Q: The target is PrtN, a bacterial pyocin activator protein, and the binder is a 77-residue minibinder. Target sequence: MNKTELMLLMKYESPIVPLEKICEAYFGCSKNTAKQKAKSGTLPVPAFRLGKSQKLPWMINIQDLASFIEKNSSEAKREWVGTISQ
Starting design: SVIEELREALLRMARYLQQLAKEESNKEEARRIEEAAEELAEEAKGIESSEELERLMRRLFRIIRRNFPEFEEAENQ
How does the starting design sit on the target?

A: Two helices and a tail do the work. On the binder's first helix, Val2 packs on the target's Leu50, Glu5 and Leu6 on its Pro15, and Met13 and Tyr16 around its Met1 and Leu6. Binder Arg12 forms a salt bridge with target Glu5. On the third helix, Arg58 pairs with target Glu13, while Phe61, Ile64 and Arg65 cover target Met10. In the tail, binder Phe71 packs among target Lys3, Leu6, Met7 and Met10. The structures are modelled, and so is every verdict on binding: no laboratory affinity measurement supports them.

Q: The first step is Glu5Arg + Asn76Pro. One residue is on the first helix, by target Pro15; the other is in the tail, without a steady contact. What happens?

A: The pair is predicted to improve binding, so both substitutions are carried forward. Binder Arg5 packs on target Phe48 as well as Pro15, and Pro76 now packs on target Glu13. Nearby, binder Ala74 gains packing on target Met7 and Met10. Arginine's longer side chain probably helps it reach Phe48, but the step can't say which substitution matters more.

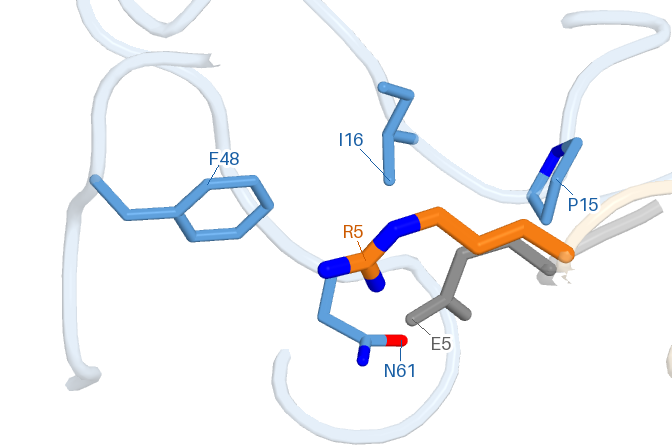
Glu5Arg beside target Pro15, Ile16, Phe48 and Asn61, with the old side chain in gray, the new one in orange and the target's residues in blue. These views use one predicted model apiece and draw its polar contacts as dashes; some don't hold up in repeat predictions, and the text doesn't count them.

Q: Next, Arg12His + Met13Tyr, neighbours on the first helix. Arg12 pairs with target Glu5 and packs on Met1; Met13 packs on target Met1, Leu6 and Leu9. How does the double substitution fare?

A: It is predicted to bind far more weakly, and the best design so far stays as it was. The model finds no pose it can trust, so there are no new contacts to read. One likely factor is charge: histidine is mostly neutral, a poor replacement for arginine opposite an acid. The part played by Tyr13 remains open.

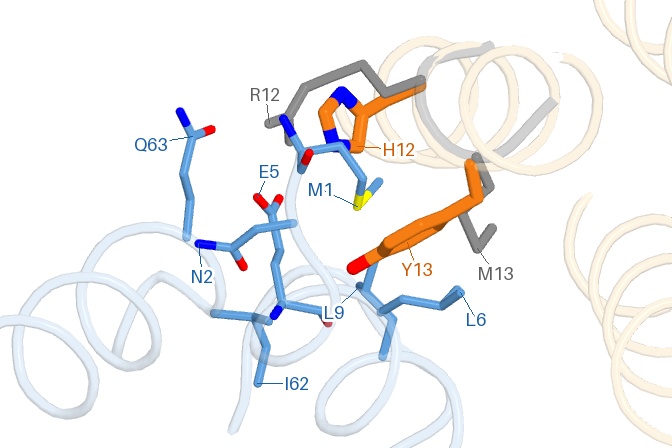
Arg12His and Met13Tyr, laid onto the earlier design's pose, near target Met1, Glu5, Leu6, Leu9 and Gln63.

Q: What about Leu6Ile + Glu70Tyr? Binder Leu6 packs on target Pro15, and Glu70, in the tail, only grazes target Lys3.

A: A large predicted loss, so neither is kept. Ile6 still packs on Pro15, and Tyr70 makes fuller contact with Lys3 than the glutamate did. Elsewhere, binder Arg58 and Pro76 lose their packing on target Glu13, and Ala74 loses Met10. Removing an acid beside a lysine may cost some favorable charge, though the contacts don't settle which substitution does the harm.

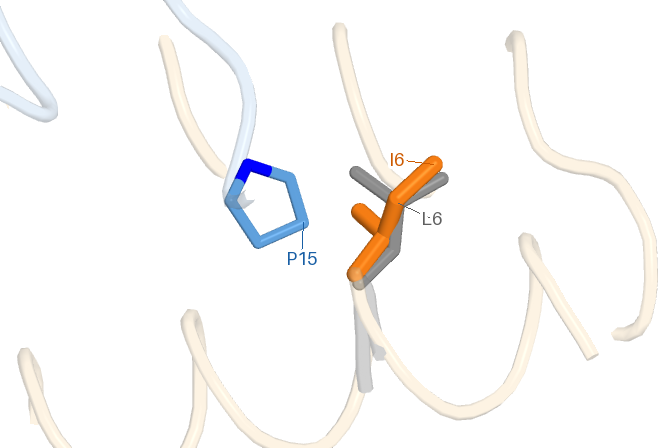
Leu6Ile beside target Pro15.

Q: The next step returns to position 12 with Arg12Glu, joined by Met57Ile on the third helix, where the methionine packs on target Glu13. What is the outcome?

A: Binding is predicted to be badly impaired, and the substitutions are dropped. Again no reliable pose emerges. Glu12 would bring a negative charge to a place where arginine was pairing with target Glu5, so repulsion is a reasonable inference. Whether Ile57 adds to the damage can't be told.

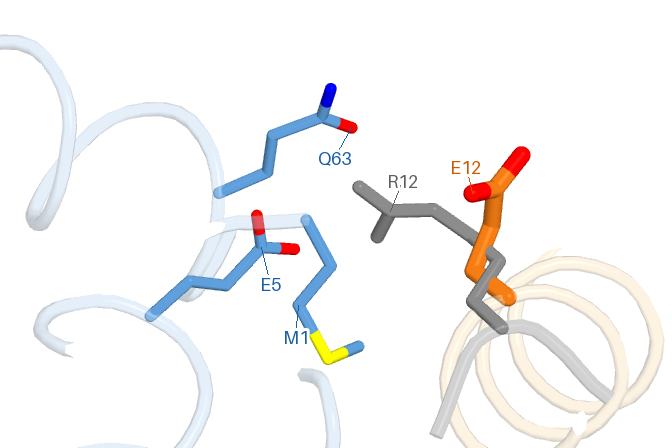
Arg12Glu near target Met1, Glu5 and Gln63.

Q: Now Met13Ala + Glu54Arg. The first shortens a side chain that packs on target Met1, Leu6 and Leu9; the second reverses a charge on the third helix, at a site with no steady contact. Does the design gain or lose?

A: It gains: the pair is predicted to bind more tightly and becomes part of the best design so far. Ala13 keeps only Met1, yet binder Ala9 now packs on target Leu9 and Pro15, and binder Met57 reaches Leu9. Arg5 gives up its packing on Pro15. Arg54 just grazes target Glu13 and Ser14; a positive charge near Glu13 should suit better than the old negative one, though the two substitutions aren't separated.

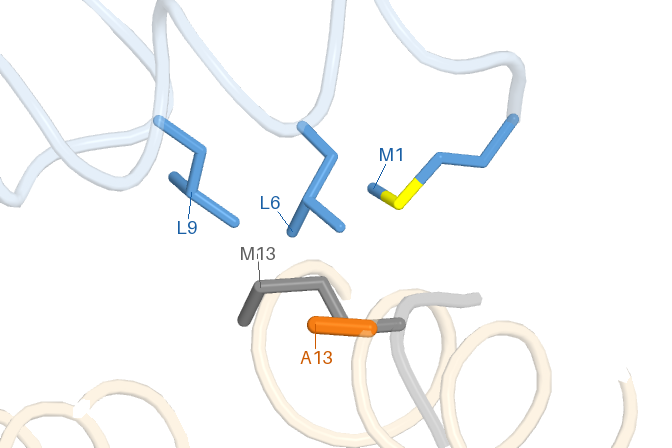
Met13Ala near target Met1, Leu6 and Leu9.

Q: Consider Arg12Tyr + Phe71Tyr. One replaces the arginine facing target Glu5; the other adds a hydroxyl to the tail's ring among target Lys3, Leu6, Met7 and Met10.

A: This step is predicted to impair binding severely, and the best design so far is unchanged. The model can't place the variant with confidence. Tyrosine at position 12 lacks the positive charge that paired with Glu5, which may be part of the reason, but Tyr71 changes at the same time.

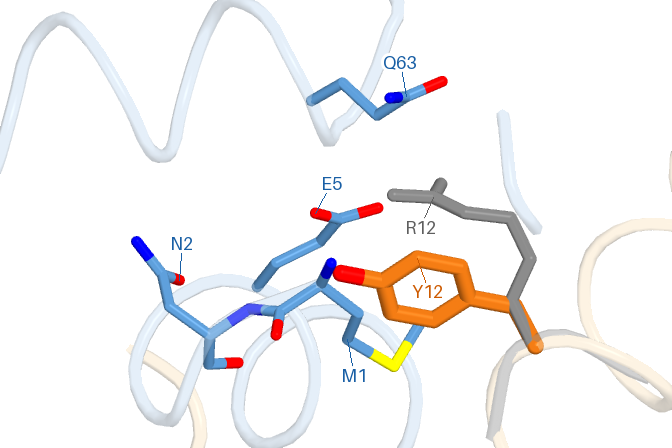
Arg12Tyr, laid onto the earlier design's pose, near target Met1, Asn2, Glu5 and Gln63.

Q: Then Leu6Phe + Ala74Val: a ring near target Pro15, and a slightly larger side chain in the tail over target Met7 and Met10. What do the predictions say?

A: They give a further gain, and both substitutions are kept. Phe6 packs on target Ser14 as well as Pro15, while Val74 holds the same two methionines as before. Around them, binder Val2 packs on Leu50, Arg5 returns to Pro15 in exchange for Ile16, and Arg54 packs on Glu13. Both new side chains offer more nonpolar surface, a plausible source of the gain, with credit shared.

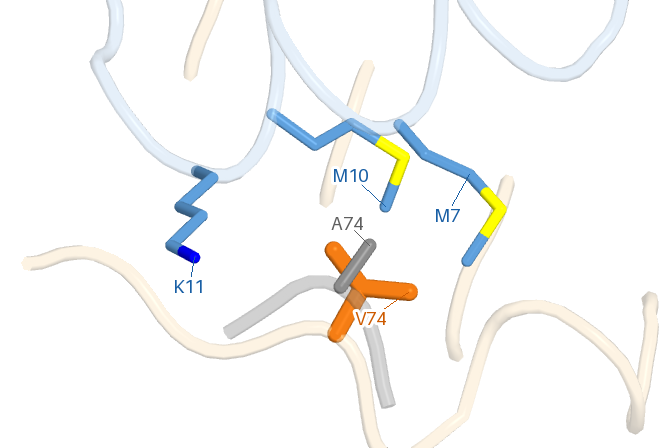
Ala74Val near target Met7, Met10 and Lys11.

Q: On the third helix, Arg58His + Phe61Tyr. Arg58 holds a salt bridge with target Glu13, and Phe61 packs on target Leu9, Met10 and Glu13. How does that come out?

A: Much worse, by prediction, so both are rejected. His58 still packs on Glu13 and hydrogen-bonds to it, but the salt bridge is gone. Tyr61 keeps only Met10. Binder Val2, Ala13 and Arg54 also lose contacts, while a new hydrogen bond from Tyr16 to the backbone of target Lys3 doesn't make up for it. A weaker charge pairing with Glu13 may contribute.

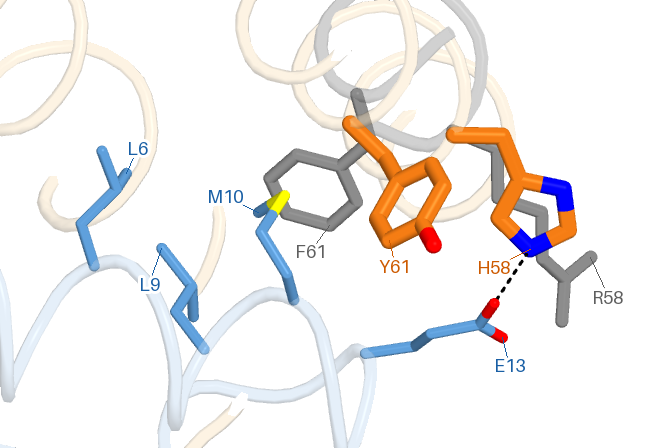
Arg58His and Phe61Tyr near target Leu6, Leu9, Met10 and Glu13.

Q: What if position 13 becomes large again, with Ala13Trp + Arg54Gln? Arg54 now hydrogen-bonds to the backbone of target Glu13 and packs on that residue.

A: The predicted loss is large, and the step is not adopted. Trp13 touches more of the target than alanine did: Met1, Glu5, Leu6 and Leu9. But Gln54 only brushes Glu13, and contacts from binder Arg5, Ala9 and Tyr16 disappear. Bulk at position 13 may disturb its surroundings, and losing a positive charge near Glu13 may hurt too; the pair can't divide the blame.

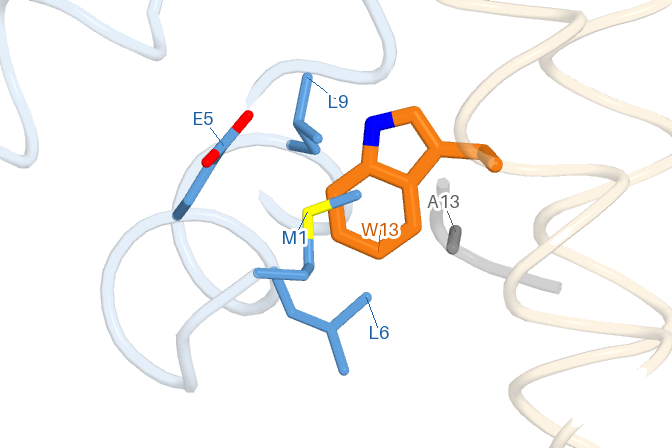
Ala13Trp near target Met1, Glu5, Leu6 and Leu9.

Q: A gentler change at position 12 follows: Arg12Lys + Gln77Arg. Gln77, the binder's last residue, packs on target Lys11 and Tyr12 and makes backbone hydrogen bonds to target Lys11 and Lys21.

A: Predicted binding is about the same, so the best design so far keeps Arg12 and Gln77. Lys12 still packs on Met1, though the salt bridge with Glu5 is no longer seen. Arg77 keeps the backbone hydrogen bonds but loses Tyr12 and sits near the like charge of Lys11. Lysine's retained positive charge may explain why position 12 tolerates it.

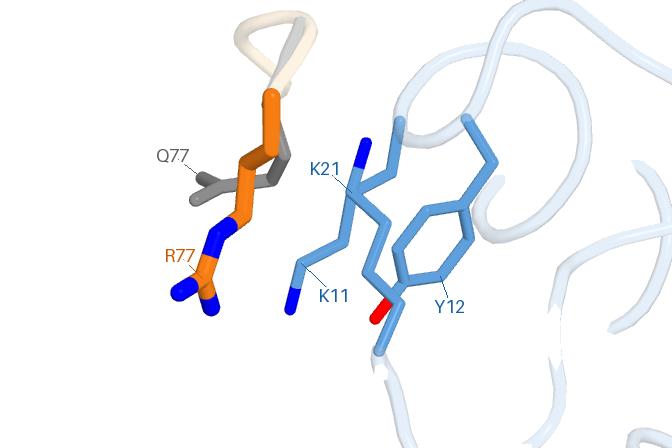
Gln77Arg near target Lys11, Tyr12 and Lys21.

Q: Take Arg54Trp + Phe71Val. A broad ring replaces the arginine by target Glu13, and the tail's ring shrinks to a small side chain.

A: Binding is predicted to be far weaker, and neither is carried forward. Trp54 packs widely, on target Leu9, Glu13, Ser14 and Pro15. Val71, however, barely reaches Lys3, Leu6 and Met7, and misses Met10. Binder Arg5, Ala9 and Met57 lose packing as well. Valine is probably too small to fill phenylalanine's place, though Trp54 may share the fault.

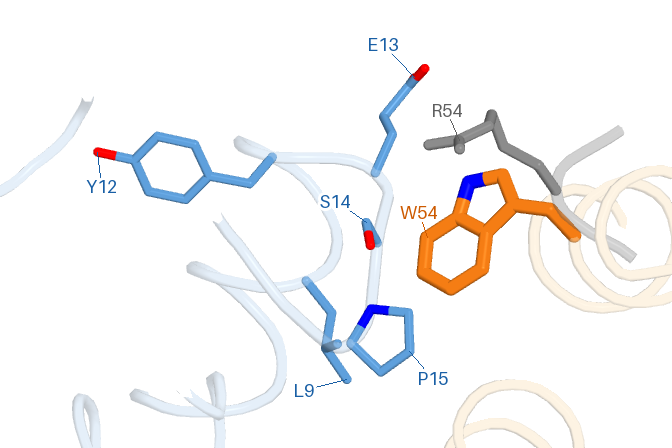
Arg54Trp near target Leu9, Tyr12, Glu13, Ser14 and Pro15.

Q: And Ala9Leu + Gln77Gly? Binder Ala9 lies against target Leu9 and Pro15; glycine would strip the side chain from the tail's end.

A: The pair is predicted to impair binding, plainly if not drastically, and is set aside. Leu9 on the binder touches the same two target residues as alanine did, so its extra size brings no new partner. Gly77 retains the backbone hydrogen bonds to Lys11 and Lys21 but loses packing on Lys11 and Tyr12, as expected without a side chain. Binder Val2 also leaves Leu50.

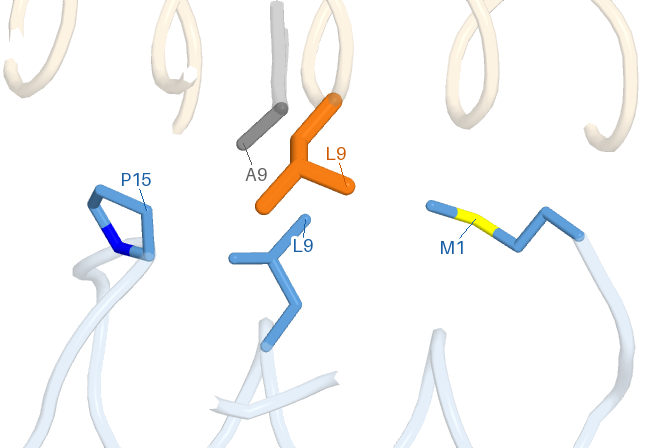
Ala9Leu near target Met1, Leu9 and Pro15.

Q: Phe61Tyr comes back with a different partner, Val74Leu, in the tail above target Met7 and Met10. Does the new company change the verdict?

A: No, the predicted loss is again large, and the best design so far stands. Tyr61 once more keeps Met10 but loses Leu9 and Glu13. Leu74 only skims Lys3 and Met7, and binder Ala9, Ala13 and Arg65 each lose a contact. The added hydroxyl may sit poorly beside nonpolar Leu9 and Met10, although Phe61Tyr has not been tried alone.

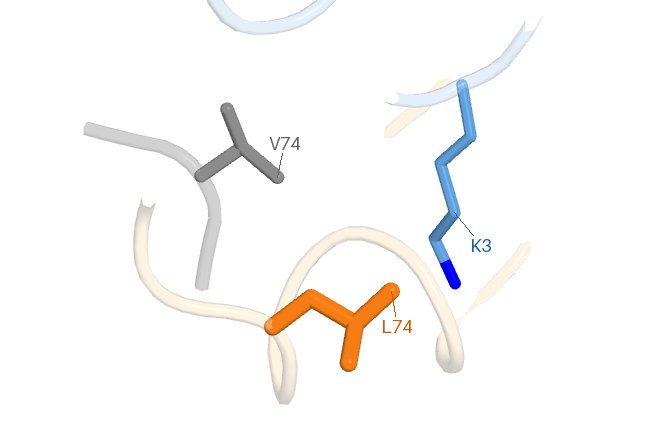
Val74Leu near target Lys3, with the old binder laid onto the new pose.

Q: Two tail neighbours change next: Glu70Val + Phe71Lys. Glu70 packs on target Lys3, and Phe71 packs on Lys3, Leu6, Met7 and Met10.

A: The design is predicted to bind more weakly, so both original residues remain. Val70 shifts its packing to Met7, and Lys71 has no steady contact. Binder Val74 loses both methionines, and Pro76 loses Glu13. Exchanging an acid and a ring for a nonpolar residue and a lysine probably suits target Lys3 badly, since like charges repel.

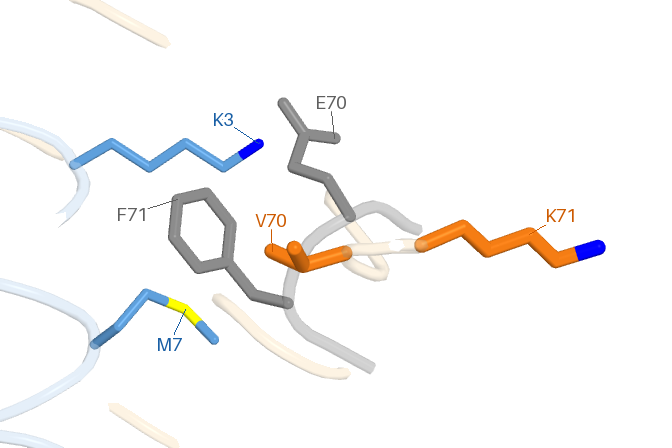
Glu70Val and Phe71Lys near target Lys3 and Met7, with the old binder laid onto the new pose.

Q: At the start of the first helix, Val2Phe is joined by Arg65Trp. Val2 packs on target Leu50, and Arg65 on target Met10. What is predicted?

A: A large loss, and the step goes no further. Phe2 trades Leu50 for Pro15 and Ile16, while Trp65 finds no steady contact. Binder Ala9, Ile64 and Glu70 each lose packing, against one gain, Val74 on Lys11. Phenylalanine may be too bulky for position 2, but losing Arg65's contact could matter just as much.

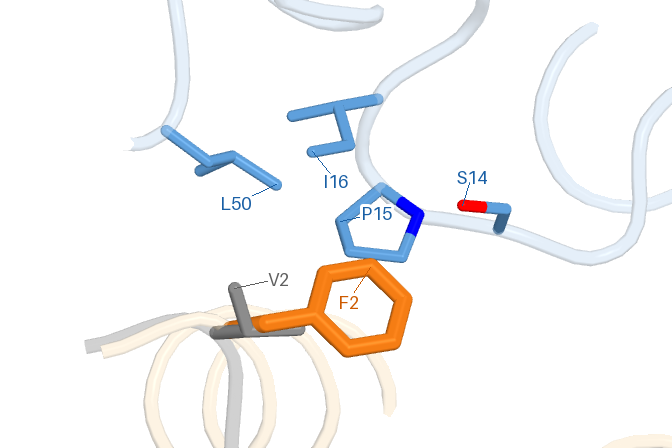
Val2Phe near target Ser14, Pro15, Ile16 and Leu50.

Q: Position 2 again, with a smaller change: Val2Ile + Glu72Arg. Glu72 is in the tail and has no steady contact.

A: There is no real change in predicted binding, so neither is adopted. Ile2 packs on Ile16 instead of Leu50, and Arg72 is as free of contacts as the glutamate was. Binder Ala9 loses Pro15. Ile2 is close to valine in size and equally nonpolar, which fits the flat result.

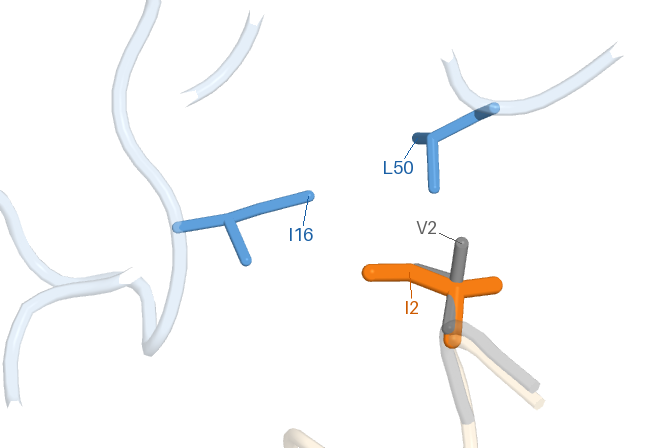
Val2Ile near target Ile16 and Leu50.

Q: Which design is the best overall, then?

A: It is the one reached with Leu6Phe + Ala74Val, which also carries Glu5Arg, Asn76Pro, Met13Ala and Glu54Arg. It is predicted to bind far more tightly than the starting design. Its sequence: SVIERFREALLRAARYLQQLAKEESNKEEARRIEEAAEELAEEAKGIESSEELRRLMRRLFRIIRRNFPEFEEVEPQ

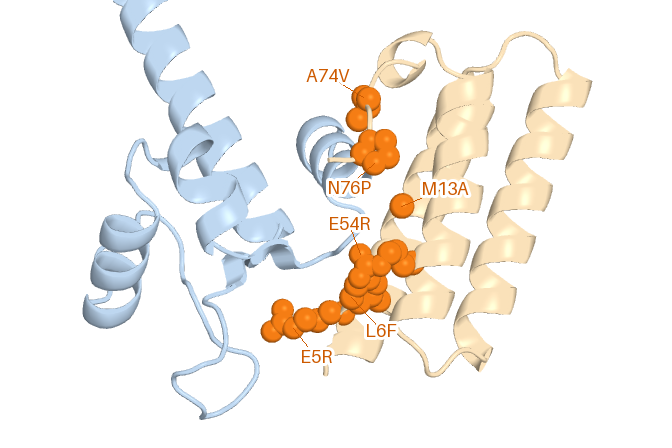
The whole final complex, with the target in pale blue, the binder in pale orange and the side chains that differ from the start as orange spheres.

Q: What does this target want from a binder?

A: The predictions favor positive charge near its two acids. Opposite target Glu5, position 12 takes arginine or lysine, while histidine, glutamate and tyrosine all come with large losses. Near target Glu13, arginine is favored at positions 54 and 58, though every replacement there was tested alongside another change.

Over target Leu9 and Met10, keep phenylalanine at 61; tyrosine fares badly with two different partners. Phenylalanine also looks best at 71, among Lys3, Leu6, Met7 and Met10, where tyrosine, valine and lysine all appear in losing pairs. An acid at 70 seems to suit Lys3, and valine at 74 suits the two methionines.

Along the first helix, the predictions favor phenylalanine at 6 against Pro15, a small nonpolar residue at 2, and alanine at 9 and 13. Arg5 and Pro76 arrive together in an improved design, so their separate worth is unknown. At the tail's end, glutamine and arginine look equivalent, while glycine appears in a weaker pair.

Avoid negative charge opposite Glu5, and be wary of bulk at 13: tryptophan there gains contacts in a design predicted to be much worse. More contacts do not by themselves mean tighter predicted binding.